# A nanobody against carbonate dehydratase

The binder covers a patch of carbonate dehydratase where short strands, bearing mostly nonpolar side chains, meet loops rich in polar and charged ones. It is a nanobody, and it reaches this surface with all three binding loops, CDR1, CDR2 and CDR3.

Target sequence: MIRKNPTGDLPVIAESAYIDHTAIICGKVVIGENVFVGPYAVIRADEVDDTGSMQPITIGCNSNIQDGVVIHSKSGAAVTIGEFSSIAHRSIVHGPCVVGDRVFIGFNSVLFNCVVGNGSVVRHNSVVDGRDLPENFYVPSTTRIGPLTDLSQFPPVSISASEFSEDVAHTNIDLVKGYKALQNEF

Starting binder: QVQLVESGGGLVQAGGSLRLSCAVSGRTDEVRAVGWFRQAPGKEREFVAGISLSLGSTYVADSAKGRFTISRDNAKNSVYLQMDSLKPEDTALYYCAASEELLMDLSGGESKYDYWGQGTQVTVSS

This is the structural model for those sequences.
Amino acid sequence: MIRKNPTGDLPVIAESAYIDHTAIICGKVVIGENVFVGPYAVIRADEVDDTGSMQPITIGCNSNIQDGVVIHSKSGAAVTIGEFSSIAHRSIVHGPCVVGDRVFIGFNSVLFNCVVGNGSVVRHNSVVDGRDLPENFYVPSTTRIGPLTDLSQFPPVSISASEFSEDVAHTNIDLVKGYKALQNEF
Amino acid sequence: QVQLVESGGGLVQAGGSLRLSCAVSGRTDEVRAVGWFRQAPGKEREFVAGISLSLGSTYVADSAKGRFTISRDNAKNSVYLQMDSLKPEDTALYYCAASEELLMDLSGGESKYDYWGQGTQVTVSS
């Protein structure tokens, strides 16, 4: 379901993107080319700041928003997700938030008030809250990162982790092509 | 808590320059953006310039564009406002403000800034 928010903003979605029929895309949302939005995903931009202004939720080309993901923001703040990035199953991205290019956000993870630098891999069941992650940063599964977390103790992104992230992005680009072809048959 | 202390204000002739400093102390790890605001007598406080500590971006209000520059020194936990080509209408009480929120619109209003300094007076004589 693609719909306006109370301020009358309608999502702007590239023709080549695939949006599952069960997904909810609401308000000031911009979705780039070849993006996959999976079943039961919710992408909702409907809160204004004190001046009545709202910055968009923007999803870059070739990225994927997997099933059950929730992307929302507060008080007009933006969410930006770069290109070739994956927001995996049941994760929450709550603005203000910037996710860079070629980032993997693992299953059931939470991002809030943070920057996740390009090429980073955040493994499953992790929380990044109020802290910025540099480029090519690795967060192991079940990790909490907050404002006071010592980032120097984290291992670098391994070749295998980076390859996994790229494989996820590629697989979802192929899924867009497959699902778009099915739409023409029904 | 986060504390902000402005310095560098004073009296200057039109066309002159001043450099304001905002020293940030306390829980500086929580500060994601710093902005400069000013309030002239009888007017509302207005945004002048801002810097995102998270993104490195800066923004300068139209009234000061080309004349004012905002920068930071991470080693000293300080943010600077370099004011060149000063005009009498720049006369105001200048405030430093800090936000705990990642701001992509630095000029999005005073409500986005959680901590405020006491202000430093800038007076530009004709």

Every structure here, and every gain, loss or lack of change in binding, is a computational estimate rather than a measurement. Residues are numbered sequentially along each chain, not by an antibody scheme. Replacements are always in the binder, and each variant is built on and compared with the current lead, initially the starting binder.

## The rim of the interface

The binder's S54, in CDR2, hydrogen-bonds to target D132, and its K112, in CDR3, to the backbone of target S75. Is S54G/K112E expected to increase affinity?

No; a large decrease is expected, and the variant has no reliable pose. Glycine lacks serine's hydroxyl and glutamate cannot donate lysine's hydrogen bond, so either replacement could be responsible.

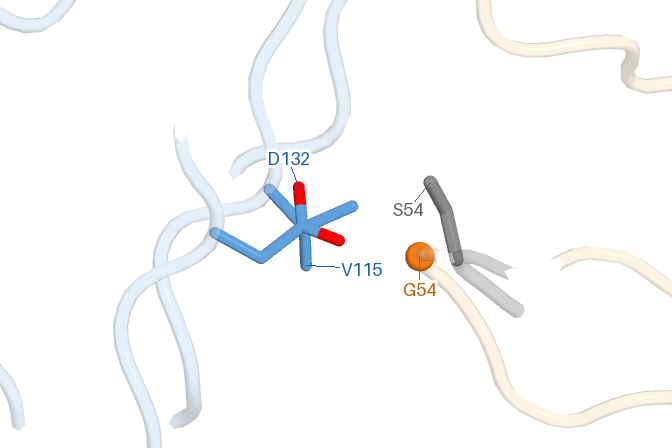
S54G near target V115 and D132, with the old side chain in gray, the new in orange and target residues in blue. These views use one predicted model apiece and draw its polar contacts as dashes; the discussion ignores those that don't recur across predictions.

The binder's D29, in CDR1, grazes target P147 and L148, while its S99, in CDR3, makes no lasting contact. What do you predict for D29P/S99A?

Probably stronger engagement, and this variant becomes the current lead. Neither new residue touches the target steadily, so contacts do not explain the gain. Proline may stiffen CDR1, but its effect cannot be separated from alanine's.

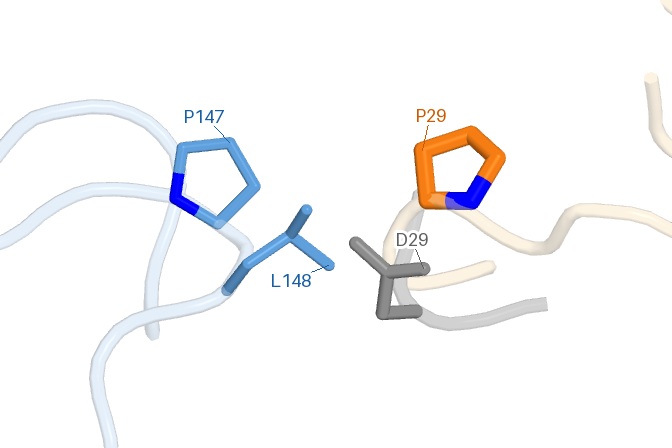
D29P beside target P147 and L148.

D105, in the binder's CDR3, only brushes target Q55. Would you expect D105Q to help?

No, predicted engagement seems unaffected, and the replacement is not kept. The longer glutamine hydrogen-bonds to Q55 and rests against it. Such a bond may merely replace one with water.

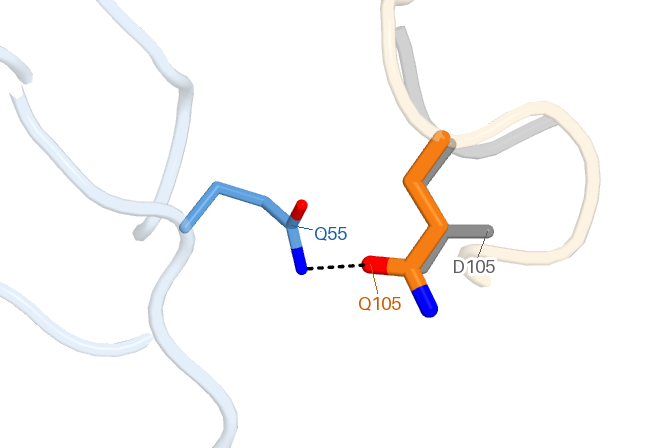
D105Q beside target Q55.

## Around target N113 and D132

The binder's R32, in CDR1, hydrogen-bonds to the side chain and backbone of target N113 and forms a salt bridge with target D132. Is R32V expected to raise affinity?

No; a steep drop is expected, with no dependable placement on the target. Valine has neither arginine's reach, its charge nor its side-chain hydrogen-bond donors, which probably explains the loss.

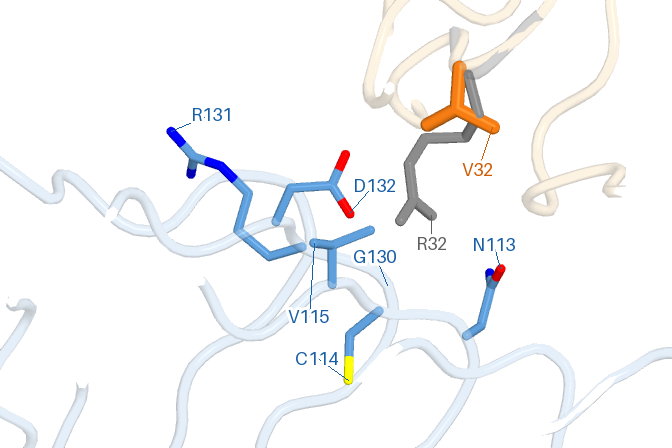
R32V, overlaid on the earlier pose, near target N113, G130 and D132.

E101, in the binder's CDR3, forms a salt bridge with target K74 and lies against target P96. What consequence do you predict for E101Y?

Probably tighter engagement, and the variant takes over as the current lead. Tyrosine gives up the salt bridge but packs against target P96, F112 and N113. Elsewhere, binder P29 settles against target L148, and the backbone of binder E100 bonds to N113. A broad ring covering nonpolar surface seems worth more here than an exposed charge pair.

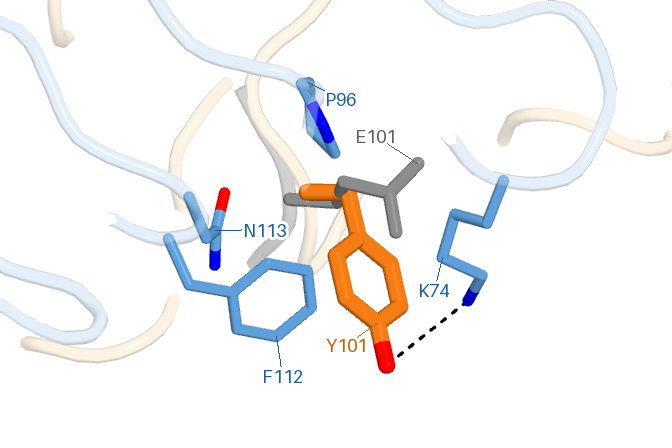
E101Y among target K74, P96, F112 and N113.

Binder S54 still hydrogen-bonds to target D132. Would you expect S54L to help?

No, it should hinder engagement severely, and no convincing pose emerges. Leucine cannot make that bond and would put a bulky, oily group beside a carboxylate. The current lead stands.

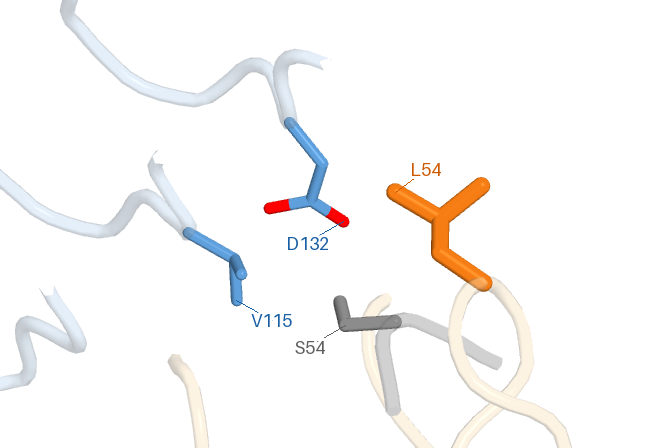
S54L, overlaid on the earlier pose, near target V115 and D132.

## The strands and their neighboring loops

Binder P29 rests on target P147 and L148. Binder L102, in CDR3, packs against target P96, C97 and V115, and its backbone bonds to target N113. Is P29L/L102M expected to increase affinity?

No; a decrease is expected, so the pair is dropped. L29 only skims P147 and L148. M102 keeps leucine's contacts and also reaches target V98, which binder M104 now loses. Looser CDR1 packing or competition between the methionines could account for the decline.

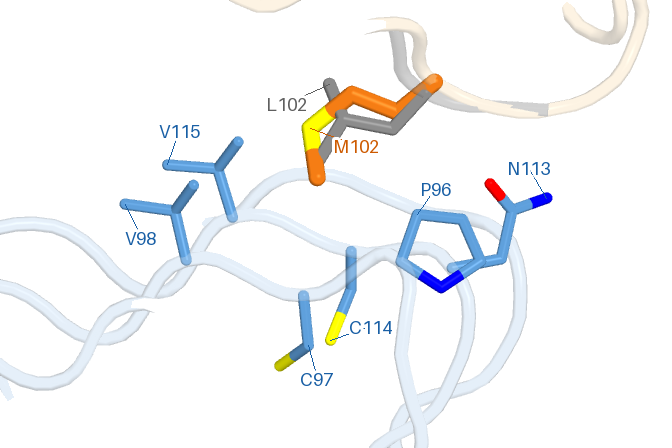
L102M among target P96, C97, V98, N113 and V115.

Binder S54 bonds to target D132, the backbones of binder E100 and L102 bond to target N113, and L102 covers target P96, C97 and V115. What do you predict for S54F/E100D/L102A?

Probably much weaker engagement, with no trustworthy pose. Phenylalanine lacks the hydroxyl, as the leucine tried at 54 does, and alanine would leave the strand surface partly bare. No one replacement can be singled out.

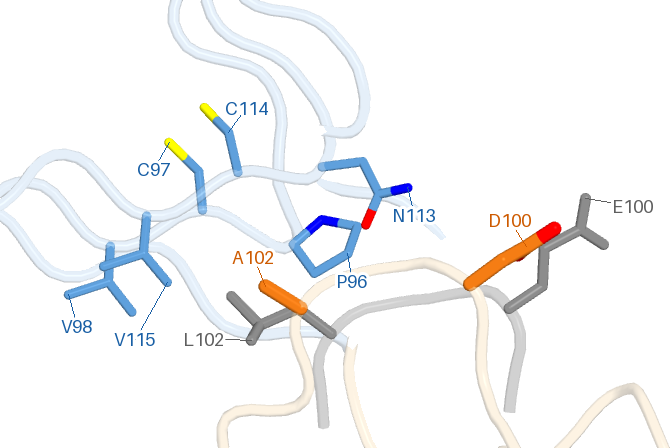
L102A and E100D near target P96, C97, N113 and V115.

Binder R32 links target N113 and D132, while binder E100 meets N113 through its backbone. Should R32N/E100T help the binder engage?

No, it should hinder engagement greatly, and the binder's placement becomes uncertain. Asparagine is polar but short and neutral, so it cannot supply the salt bridge. Threonine's share in the loss is unknown.

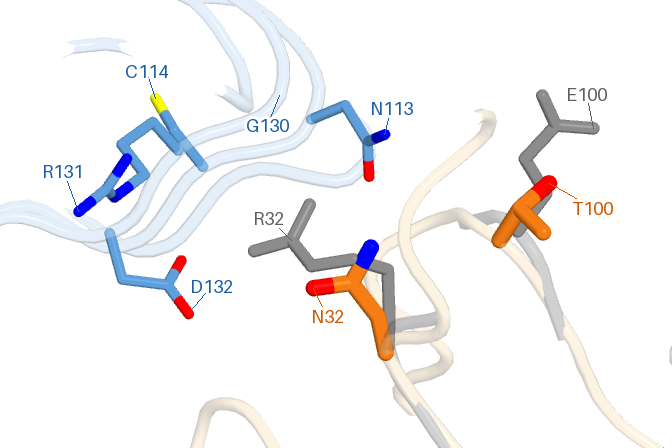
R32N and E100T, overlaid on the earlier pose, near target N113, G130 and D132.

The hydroxyl of binder S54 points to target D132. Is S54Y expected to improve affinity?

No; a large decrease is expected. The variant still has a pose, but tyrosine hardly touches D132. CDR3 contacts also shift: binder Y101 gains target K74, and binder M104 takes target C97 from L102. Tyrosine's hydroxyl probably sits too far from the backbone to stand in for serine's.

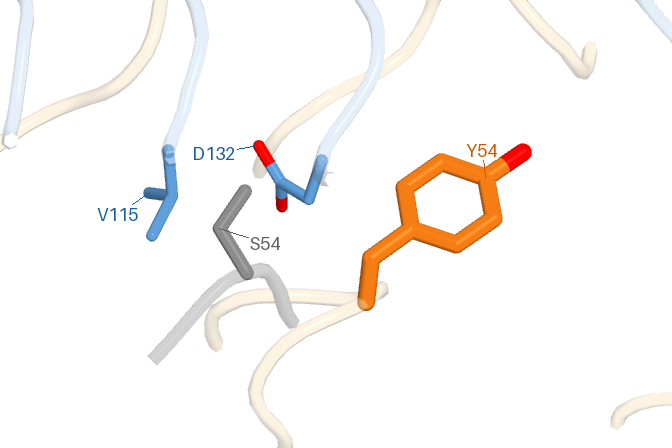
S54Y near target V115 and D132.

In the binder's CDR3, L102 covers target P96, C97 and V115 and bonds to N113 through its backbone. Binder M104 lies on target A78 and V98, and binder D105 brushes target Q55. What do you predict for L102H/M104L/D105Q?

Probably far weaker engagement, without a credible pose. D105Q looks neutral in an earlier lead, so suspicion falls on polar histidine against a nonpolar patch, or on branched leucine replacing flexible methionine.

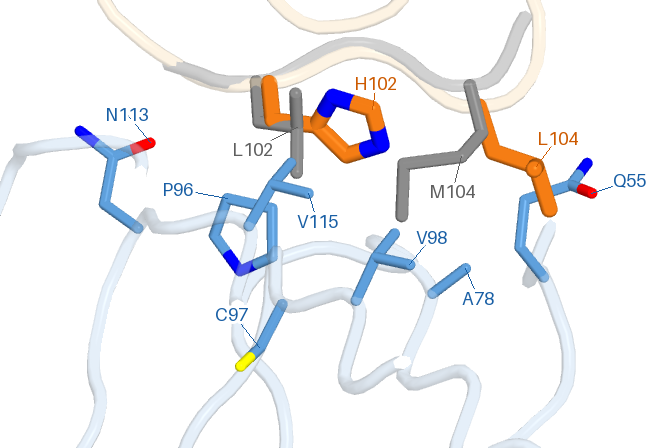
L102H and M104L near target A78, P96, C97, V98 and V115.

## Where CDR1 and CDR3 meet the target

Binder R32 holds target N113 and D132, binder Y101 covers target P96, F112 and N113, and binder D105 grazes target Q55. Would you expect R32N/Y101L/D105G to help?

No, it should be a major setback, and the pose is unresolved. Losing arginine's bonds, losing the aromatic ring and loosening CDR3 with glycine are all possible causes.

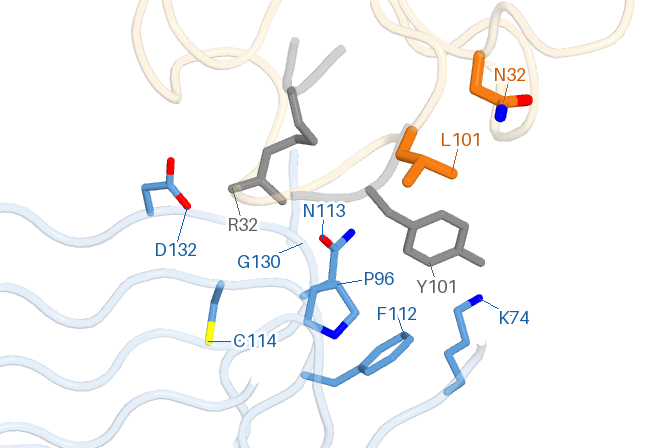
Y101L and R32N near target P96, F112, N113 and D132.

Binder R32 makes the same bonds to target N113 and D132. Is R32N alone expected to increase affinity?

No; a sharp decrease is expected, again with no reliable pose. This replacement is therefore enough to explain both earlier variants containing it, which reveal little about their other replacements. As with valine, lost length and charge are the likely reason.

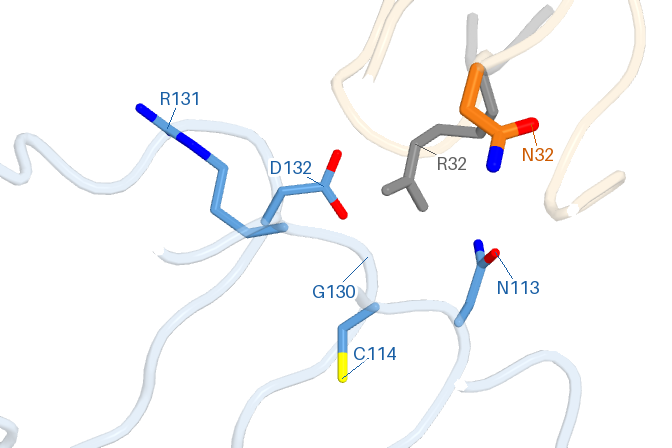
R32N, overlaid on the earlier pose, near target N113, G130 and D132.

Binder P29 lies on target P147 and L148, binder R32 bridges target N113 and D132, and binder Y101 covers target P96, F112 and N113. What do you predict for P29Y/R32H/Y101T?

Probably much weaker engagement, with no settled placement. Histidine is shorter than arginine and usually uncharged, which fits the pattern at 32, although the other two replacements may contribute.

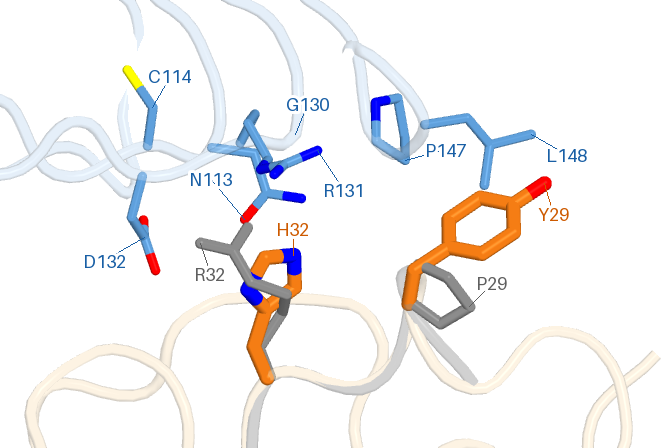
R32H and P29Y, overlaid on the earlier pose, near target N113, D132, P147 and L148.

Binder Y101 and L102 share target P96 and N113, with Y101 also reaching target F112, and L102 target C97 and V115. Would you expect Y101K/L102F to help?

No, it should hinder engagement badly, and no firm pose is found. Lysine would bring positive charge near target K74, and phenylalanine may be too bulky. Either could be the cause.

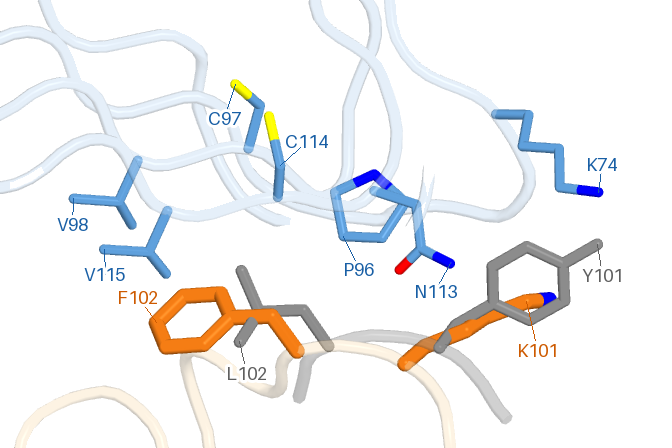
L102F and Y101K near target K74, P96, C97 and V115.

Binder E30, in CDR1, rests on target P147. The backbones of binder E100 and L102 bond to target N113, and L102 covers target P96, C97 and V115. Is E30L/E100F/L102I expected to increase affinity?

Yes, an increase is expected, and this variant becomes the current lead. L30 stays on P147, and both backbone bonds survive. I102 packs against target P96, N113 and C114, while binder M104 trades target V98 for C97. Shedding two negative charges near an acidic part of the target may help, as may isoleucine's shape, but no variant isolates these effects.

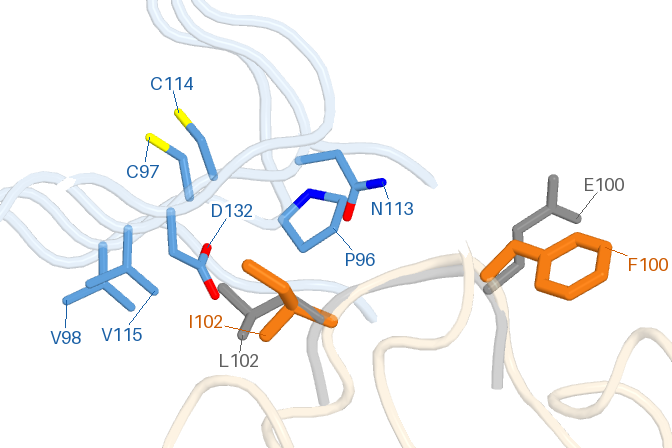
L102I and E100F near target P96, N113, C114 and D132.

## What this target wants from a binder

The best design overall carries D29P/E30L/S99A/E100F/E101Y/L102I. It is predicted to bind far better than the starting binder, with a confidently modelled interface.

Final binder: QVQLVESGGGLVQAGGSLRLSCAVSGRTPLVRAVGWFRQAPGKEREFVAGISLSLGSTYVADSAKGRFTISRDNAKNSVYLQMDSLKPEDTALYYCAAAFYILMDLSGGESKYDYWGQGTQVTVSS

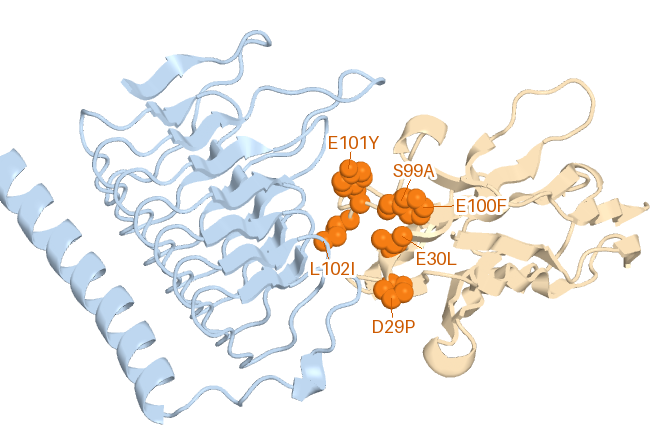
The final complex, with the target in pale blue, the binder in pale orange and side chains that differ from the start as orange spheres.

The predictions favor keeping two polar anchors on the binder. R32 supplies a long, positive side chain that pairs with target D132 and bonds to target N113 and, in the final design, the backbone of G130. S54 supplies a small hydroxyl for D132.

Alongside these, they favor nonpolar packing from CDR3: an aromatic tyrosine at 101 over target P96 and F112, and a branched aliphatic residue at 102, with the backbones of 100 and 102 bonded to N113. Binder M104 covers target A78, P96 and C97, though it is never replaced alone. P29 and L30 rest on target L148 and P147, but they, like A99, F100 and I102, are supported only in combination.

The predictions argue against shorter, neutral residues at binder position 32 and bulky ones at 54. More tentatively, they discourage much smaller, polar or aromatic residues at 102. An added hydrogen bond from position 105 brings no predicted benefit.